# Nanobody substitutions at the surface of a bacterial DUF7662 domain-containing protein

Target sequence: MSKYDPLREWLANAPVHSGEETLSFSQIEILLGFSLPASATHHRAWWANPSSDGYHPYAQSWLVAGWQVDTVDQSQQWVRFRRRKKTQ

Starting nanobody (VHH) sequence: QVQLQESGGGLVQAGGSLRLSCAASGSSITRLLTGWYRQAPGKEREFVAGIFGERLIEYADSVKGRFTISRDNAKNTVYLQMNSLKPEDTAVYYCAVEDLSDVKAGGFRPEDFDYWGQGTQVTVSS

Backbone model:
């Protein structure tokens, strides 16, 4: 799959009552086992939630797990994920 | 709350082997940073080995090549296989865990861990 699969698994295995997961960039690097690219720090688009783009392996990690980025703070280096709402 | 139960300690001759177990309940080890620490009489607690996921494994220099940390997700248990034991390995061994999202500094510092086992004695005779 992708080197970002550990983030997908973290979110997929989140406790069922948890509606949000906040991780610092350093916590994500521990989770992944490698450093985030400079784009994660400098380009807000790296954290976007694309719906129609054909290839975004990093975003696929949270989107496939049923989560989306809610908030990112690149100066303080953390990101908050929230579960995606189901269509009724 | 996470609870930890260490086992596997004992008395062994130098050159021998032991396997320590740290069984967790209350949380999945797949979410936990898990470390093994040891404390000899009159010394400060020191890092031995740590694990998170499939890729983050660290060892203290003094145990590299002799000790192996591993985990069994189905049993929710982390192991420390200790080979080629030396008298200086004599200590009480503790496992500790912390959910990755609660670790502020990263790495395996003892002050980053809230949940500790009661310890298991390892004694290596010459």
């Amino acid at each position: 799959m992708s080197k970002y699969d550990p983030l997908r698994e973290w979110l997929a295995n989140a406790p069922v009552h948890s509606g949000e997961e906040t991780l610092s960039f350093s916590q994500i690097e521990i989770l992944l086992g490698f450093s985030l690219p400079a784009s994660a720090t400098h380009h807000r688009a790296w954290w976007a939630n694309p719906s129609s783009d054909g290839y975004h392996p990093y975003a696929q990690s949270w989107l496939v797990a049923g989560w989306q980025v809610d908030t990112v703070d690149q100066s303080q280096q953390w990101v908050r994920f929230r579960r995606r709402k189901k269509t009724q | 709350q996470v609870q930890l139960q260490e086992s596997g300690g004992g008395l062994v001759q130098a050159g021998g082997s032991l396997r320590l177990s740290c069984a967790a309940s209350g949380s999945s080890i797949t979410r936990l940073l898990t470390g093994w620490y040891r404390q000899a009489p009159g010394k400060e607690r020191e890092f031995v080995a740590g694990i998170f996921g499939e890729r983050l494994i660290e060892y203290a220099d003094s145990v590299k090549g002799r000790f192996t940390i591993s985990r069994d997700n189905a049993k929710n248990t982390v192991y420390l296989q200790m080979n080629s034991l030396k008298p200086e390995d004599t200590a009480v061994y503790y496992c500790a865990v912390e959910d990755l999202s609660d670790v502020k500094a990263g790495g395996f510092r003892p002050e980053d861990f809230d949940y500790w086992g009661q310890g298991t004695q390892v004694t290596v005779s010459s």

The site on this DUF7662 domain-containing protein comprises the helical residues Trp10, Gln27, Ile30 and Leu31, together with Glu21 on a strand. The starting nanobody meets it through Arg31 in CDR1, Phe52 in CDR2, and Leu100, Ser101 and Val103 in CDR3. Residues are numbered sequentially along each chain, without an antibody numbering scheme.

All structures and binding effects described here are model predictions, and experiments might show otherwise. Each round modifies the baseline, meaning the best design so far, and is compared with it.

## Round 1: Arg55 to Leu

CDR2 Arg55, which grazes target Leu32, becomes leucine. The substitution is predicted to be deleterious and is not kept. The variant has no reliably modelled binding position, and the arginine's slight contact does not explain why.

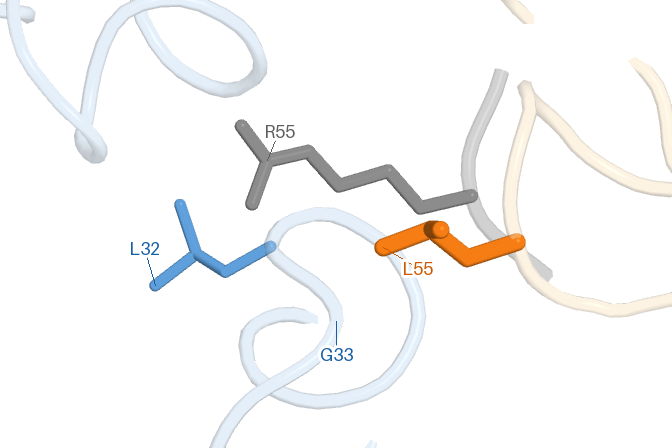
Arg55 to Leu near target Leu32 and Gly33, with the old side chain in gray, the new one in orange and target residues in blue. The close-ups each come from a single predicted structure, whose polar contacts are dashed; some don't hold up in repeat predictions, and the text doesn't count them.

## Round 2: Arg31 to Thr

Threonine replaces CDR1 Arg31, which lies against target Trp10 and forms a salt bridge with target Glu21. The predicted effect is strongly deleterious, so arginine stays. The complex can no longer be modelled with confidence. Threonine is short and uncharged, and probably cannot replace a side chain that both covers an aromatic ring and reaches a carboxylate.

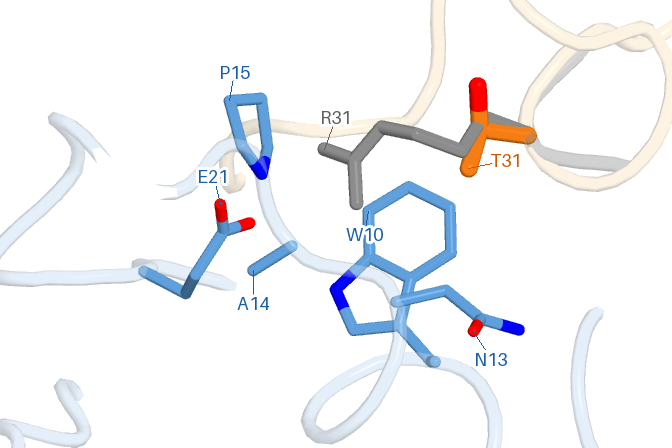
Arg31 to Thr, overlaid on the baseline pose, with target Trp10 and Glu21.

## Round 3: Glu54 to Arg, Asp99 to Pro and Val103 to Ala

CDR2 Glu54, which has no stable target contact, becomes arginine. In CDR3, proline replaces Asp99, which brushes target Trp10, and alanine replaces Val103, whose backbone hydrogen-bonds to target Gln27. The combination is predicted to be beneficial and becomes the baseline.

Ala103 keeps the backbone bond, while neither Arg54 nor Pro99 contacts the target consistently. Proline may stiffen the loop, but these contacts do not explain the gain, and no single substitution can be credited.

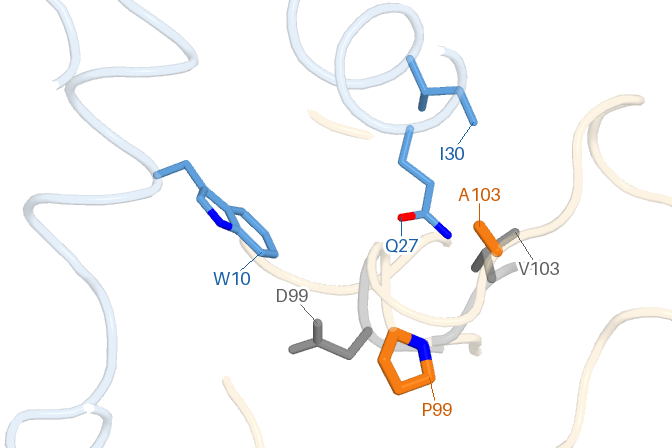
Val103 to Ala and Asp99 to Pro, with target Trp10, Gln27 and Ile30.

## Round 4: Arg31 to Asn, Ser101 to Arg and Ala103 to Ser

Asparagine replaces binder Arg31, which now rests on target Trp10 and Ala14, hydrogen-bonds to the Trp10 backbone and pairs with Glu21. CDR3 Ser101 and Ala103, both bonded through their backbones to target Gln27, become arginine and serine. This set is predicted to be strongly deleterious and is discarded. No dependable binding arrangement emerges. Losing Arg31 could suffice, as in round 2, although the CDR3 changes may contribute.

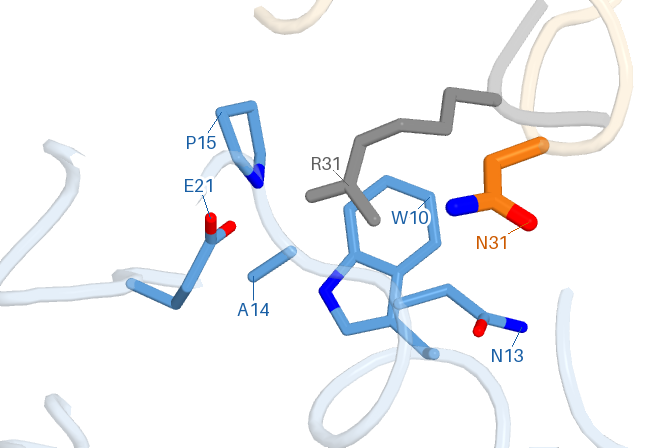
Arg31 to Asn, overlaid on the baseline pose, with target Trp10, Ala14 and Glu21.

## Round 5: Lys104 to Ser

CDR3 Lys104, in marginal contact with target Ile30, is shortened to serine. A deleterious effect is predicted, and the baseline stands. Serine makes a similarly faint contact, so the interface offers no clear cause.

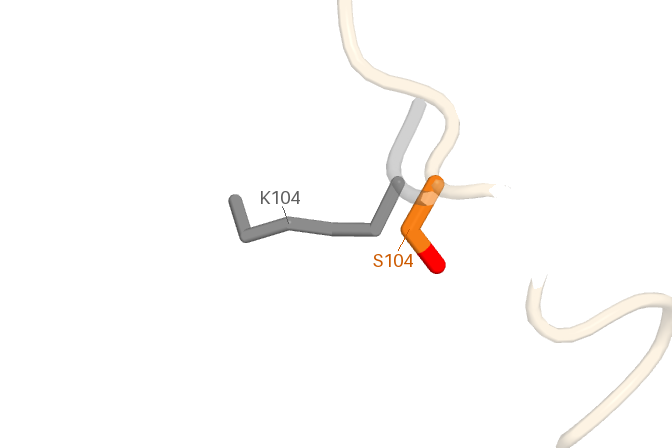
Lys104 to Ser, with no target residue close enough to be drawn.

## Round 6: Lys104 to Arg

The same lysine, at the edge of target Ile30, becomes arginine. This too is predicted to be deleterious, and lysine is retained. Arginine makes no persistent target contact. Positive charge alone is apparently insufficient here, though the preference for lysine remains unexplained.

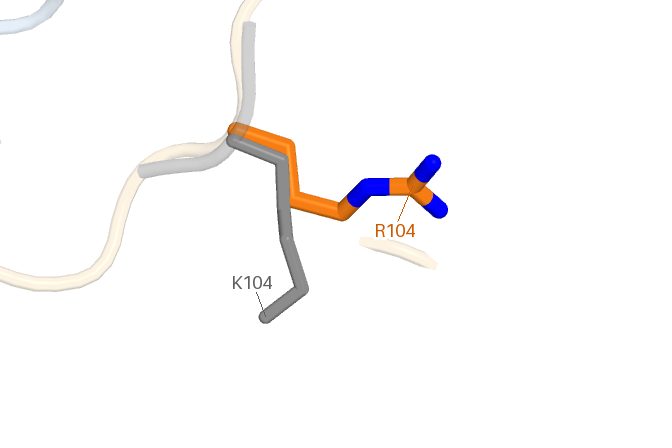
Lys104 to Arg, with no target residue within drawing range.

## Round 7: Thr30 to Val

Valine replaces CDR1 Thr30, which lightly touches target Trp10. The substitution is predicted to be beneficial and is carried forward.

Val30 sits against target Glu9, and binder Ser28 and Arg31 both gain packing with target Asn13. Exchanging a hydroxyl for a methyl group preserves the branched shape while removing its polarity, which may let CDR1 settle more closely along the target helix.

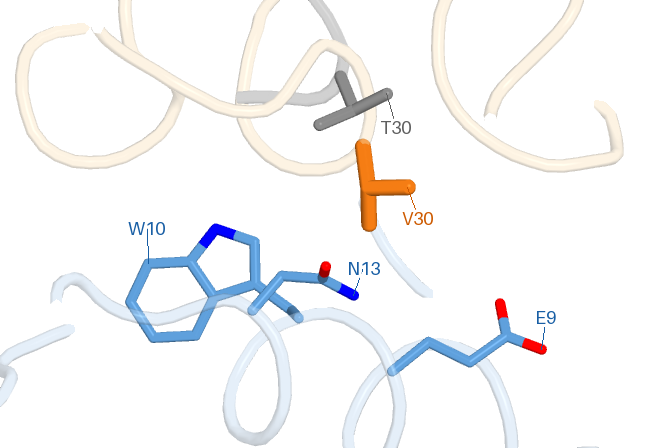
Thr30 to Val, with target Glu9, Trp10 and Asn13.

## Round 8: Leu56 to Tyr

CDR2 Leu56, just within reach of target Ile30, becomes tyrosine. The change is predicted to be deleterious, leaving the baseline as it is. Tyrosine packs more fully against the isoleucine, so the contacts do not account for the result. The larger ring may carry a cost elsewhere.

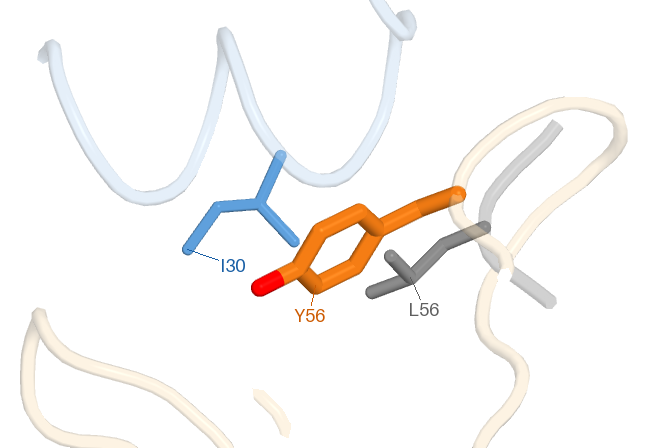
Leu56 to Tyr, with target Ile30.

## Round 9: Leu56 to Ser, Leu100 to Asp and Gly106 to Glu

Binder Leu56 and Gly106, each skimming target Ile30, become serine and glutamate. Aspartate replaces CDR3 Leu100, which nestles among target Trp10, Leu23, Gln27, Ile30 and Leu31 and bonds to Gln27 through its backbone. Together they are predicted to be strongly deleterious, and none is kept.

The nanobody's placement becomes uncertain. Putting a carboxylate into a largely hydrophobic pocket is a likely cause, since it must shed water without gaining a charged partner, but this round does not isolate it.

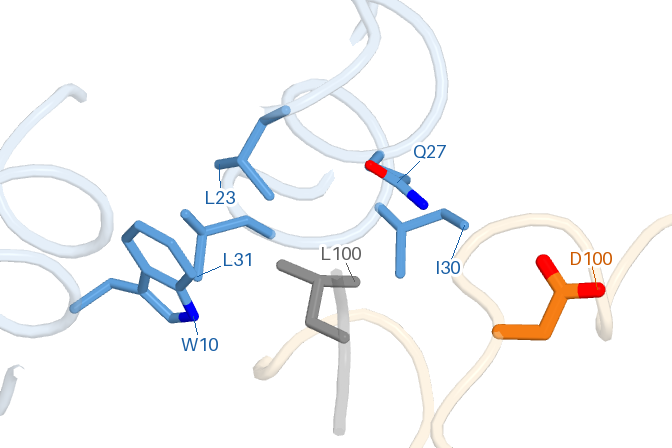
Leu100 to Asp, overlaid on the baseline pose, with target Trp10, Leu23, Gln27, Ile30 and Leu31.

## Round 10: Ser28 to Asn, Arg31 to Tyr and Arg54 to Asn

Binder Ser28, resting on target Asn13, becomes asparagine. Tyrosine replaces binder Arg31, which engages target Trp10, Asn13, Ala14 and Glu21. Binder Arg54, by now salt-bridged to target Glu9 and near the like charge of target Arg8, also becomes asparagine. The predicted outcome is strongly deleterious, and the baseline is unchanged.

No well-defined complex results. The substitutions remove the binder's charged partners for both target glutamates, which plausibly outweighs any relief of repulsion.

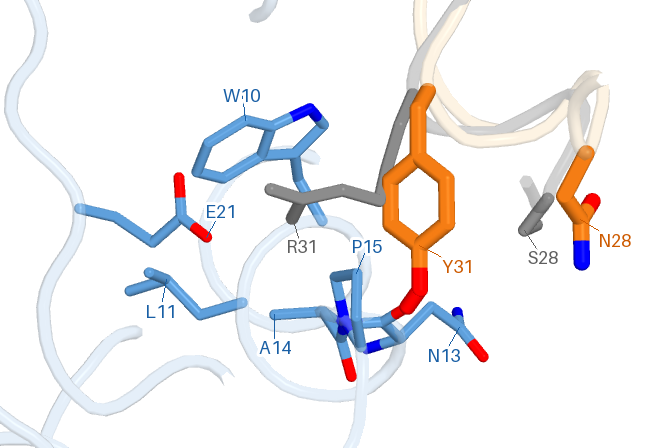
Arg31 to Tyr and Ser28 to Asn, with target Trp10, Asn13, Ala14 and Glu21.

## Round 11: Arg31 to Val

Binder Arg31, with the same contacts from target Trp10 to Glu21, changes alone to valine. Valine is predicted to be strongly deleterious and is rejected. Its contacts cannot be assigned reliably. Since polar threonine and nonpolar valine both fare poorly, the position probably depends on arginine's reach and charge.

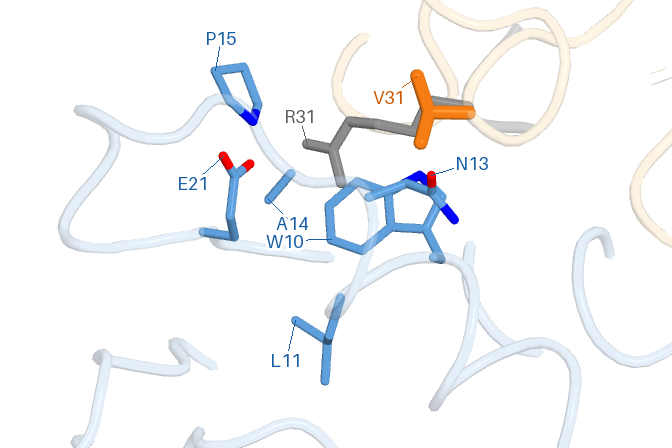
Arg31 to Val, with target Trp10, Asn13, Ala14 and Glu21.

## Round 12: Ala105 to Ser

CDR3 Ala105, which has no lasting target contact, becomes serine. A beneficial effect is predicted, and Ser105 joins the baseline. The new residue just reaches target Ile30, too faint a contact to explain the gain. Its hydroxyl may suit a solvent-exposed position or help shape the loop.

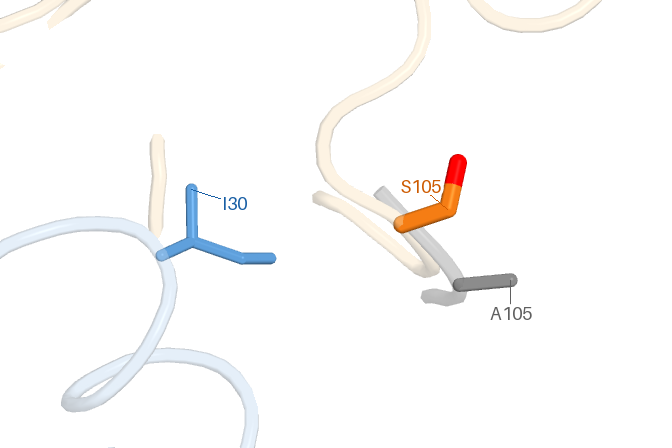
Ala105 to Ser, with target Ile30.

## Round 13: Arg55 to Gln, Asp102 to Thr and Ser105 to Val

Glutamine replaces binder Arg55, which grazes target Leu32 and Gly33. CDR3 Asp102 and Ser105, lightly touching target Gln27 and Ile30 respectively, become threonine and valine. The set is predicted to be strongly deleterious and is dropped.

Gln55 and Thr102 keep the light contacts, with Gln55 also brushing target Phe34. Val105 has no steady partner, and binder Ala103 loses its backbone bond to target Gln27. The two β-branched residues may distort CDR3, although their effects cannot be separated from that of Gln55.

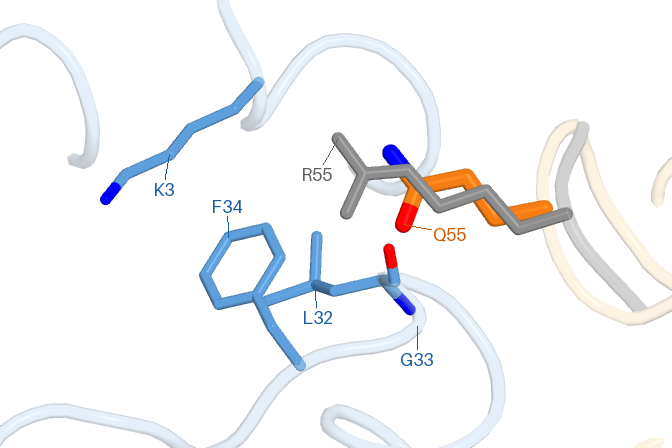
Arg55 to Gln, with target Lys3, Leu32, Gly33 and Phe34.

## Round 14: Phe52 to Tyr

CDR2 Phe52, lying against target Ile30 and Leu31, becomes tyrosine. The added hydroxyl is predicted to be deleterious, so phenylalanine remains. Tyrosine contacts the same residues, and its polar group is probably a poorer match for their aliphatic surface.

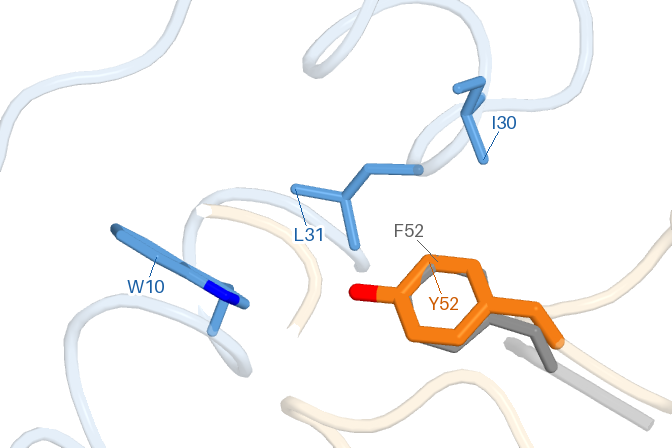
Phe52 to Tyr, with target Trp10, Ile30 and Leu31.

## Round 15: Ser101 to Thr

Threonine replaces CDR3 Ser101, whose backbone bonds to target Gln27. The substitution is predicted to be roughly neutral, and the baseline keeps serine. Threonine preserves the bond and adds packing against target Trp10 without evident benefit. A main-chain interaction can plausibly accommodate either small side chain.

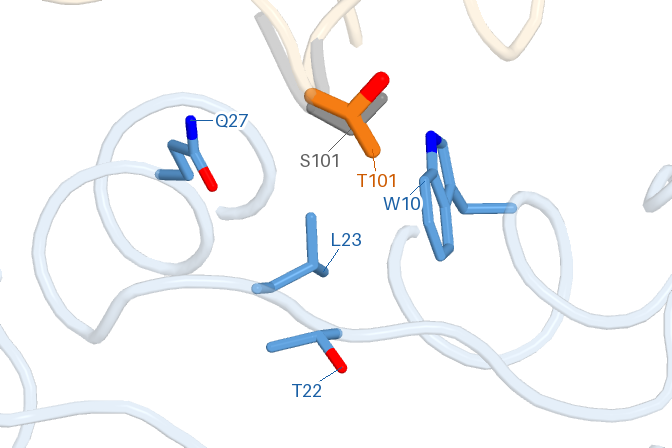
Ser101 to Thr, with target Trp10, Thr22, Leu23 and Gln27.

## Round 16: Gly106 to Glu

CDR3 Gly106, which skims target Ile30, becomes glutamate, this time alone. The effect is predicted to be deleterious, and glycine is retained. Glutamate packs against that isoleucine, and binder Arg54 is no longer close to target Arg8. These apparent gains may be outweighed by placing a charge beside a nonpolar residue or by losing glycine's backbone freedom.

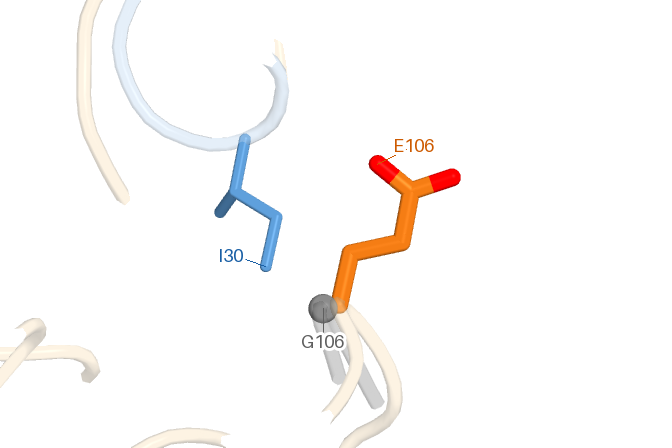
Gly106 to Glu, with target Ile30.

## Round 17: Phe52 to Trp, Arg54 to Asp and Leu100 to Lys

Binder Phe52, on target Ile30 and Leu31, becomes tryptophan. Binder Arg54, paired with target Glu9 near Arg8, becomes aspartate. Lysine replaces binder Leu100 in the pocket beside target Trp10. The combination is predicted to be strongly deleterious and is not adopted.

The variant cannot be placed convincingly on the target. Charge in the pocket, repulsion from target Glu9 and crowding by the larger ring could each contribute.

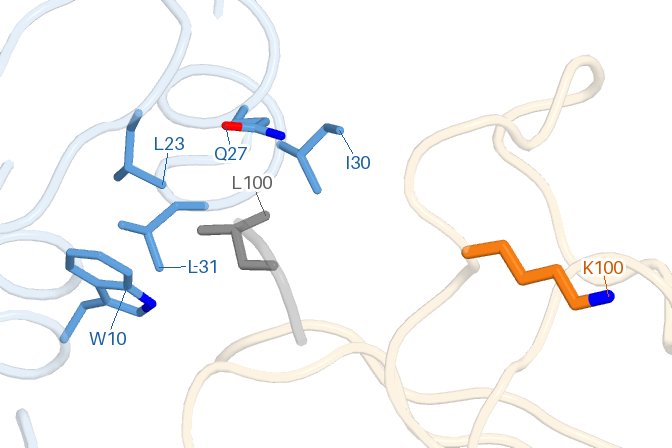
Leu100 to Lys, overlaid on the baseline pose, with target Trp10, Leu23, Gln27, Ile30 and Leu31.

## Round 18: Arg55 to Phe, Leu100 to Phe and Gly106 to Met

Phenylalanine replaces both binder Arg55, at the fringe of target Leu32 and Gly33, and the binder's pocket-filling Leu100. Methionine replaces binder Gly106, which brushes target Ile30. These substitutions are predicted to be deleterious together, and the baseline holds.

Phe55 and Met106 pack more fully on their target neighbours, and Phe100 reaches the same pocket residues as leucine. However, binder positions 100, 101 and 103 all lose their backbone bonds to target Gln27. The added bulk probably displaces CDR3 at a cost that the extra packing does not repay.

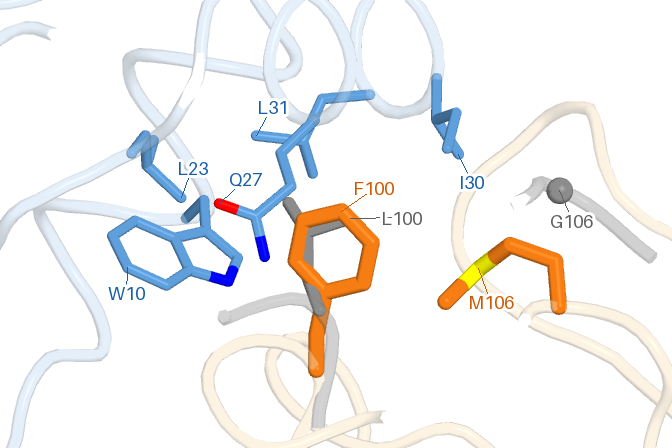
Leu100 to Phe and Gly106 to Met, with target Trp10, Leu23, Gln27, Ile30 and Leu31.

## The final design

The best design overall is the baseline established in round 12. It carries Thr30 to Val, Glu54 to Arg, Asp99 to Pro, Val103 to Ala and Ala105 to Ser. Relative to the start, these are together predicted to be strongly beneficial, and the interface is modelled with confidence.

Final nanobody sequence: QVQLQESGGGLVQAGGSLRLSCAASGSSIVRLLTGWYRQAPGKEREFVAGIFGRRLIEYADSVKGRFTISRDNAKNTVYLQMNSLKPEDTAVYYCAVEPLSDAKSGGFRPEDFDYWGQGTQVTVSS

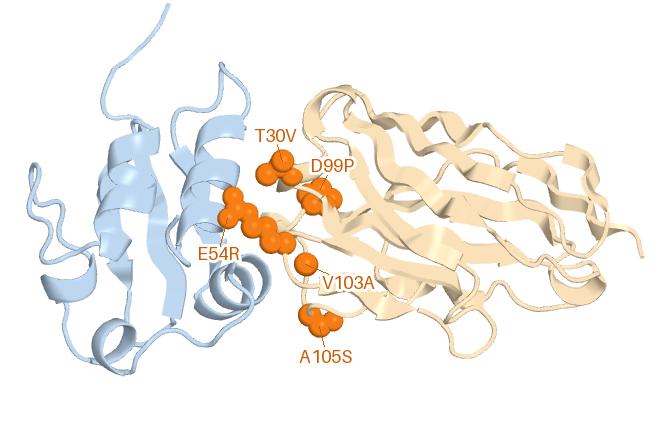
The whole final complex, with the target in pale blue, the nanobody in pale orange and side chains that differ from the start as orange spheres.

## What this target wants from a binder

The predictions most clearly favor arginine at binder position 31, where it lies across target Trp10, Asn13 and Ala14 and reaches Glu21. They also favor phenylalanine at 52 against target Ile30 and Leu31. Leucine at 100 suits the adjoining hydrophobic pocket, although its charged and aromatic replacements appear only alongside other substitutions. The preferred CDR3 shape presents the backbones of 100, 101 and 103 to target Gln27, with serine or threonine acceptable at 101.

Around this core, the predictions favor binder Val30 against target Glu9 and a small polar serine at 105. Binder Arg54, which pairs with that glutamate in the final model, is supported only as part of a set with Pro99 and Ala103.

They disfavor replacing binder Arg31, adding a hydroxyl to Phe52, and combinations that put charge in the pocket or break the bonds to target Gln27. Binder Arg55, Leu56, Lys104 and Gly106 make only slight contact, yet each is preferred to the replacements tried. Adding side-chain packing at this rim does not by itself improve predicted binding.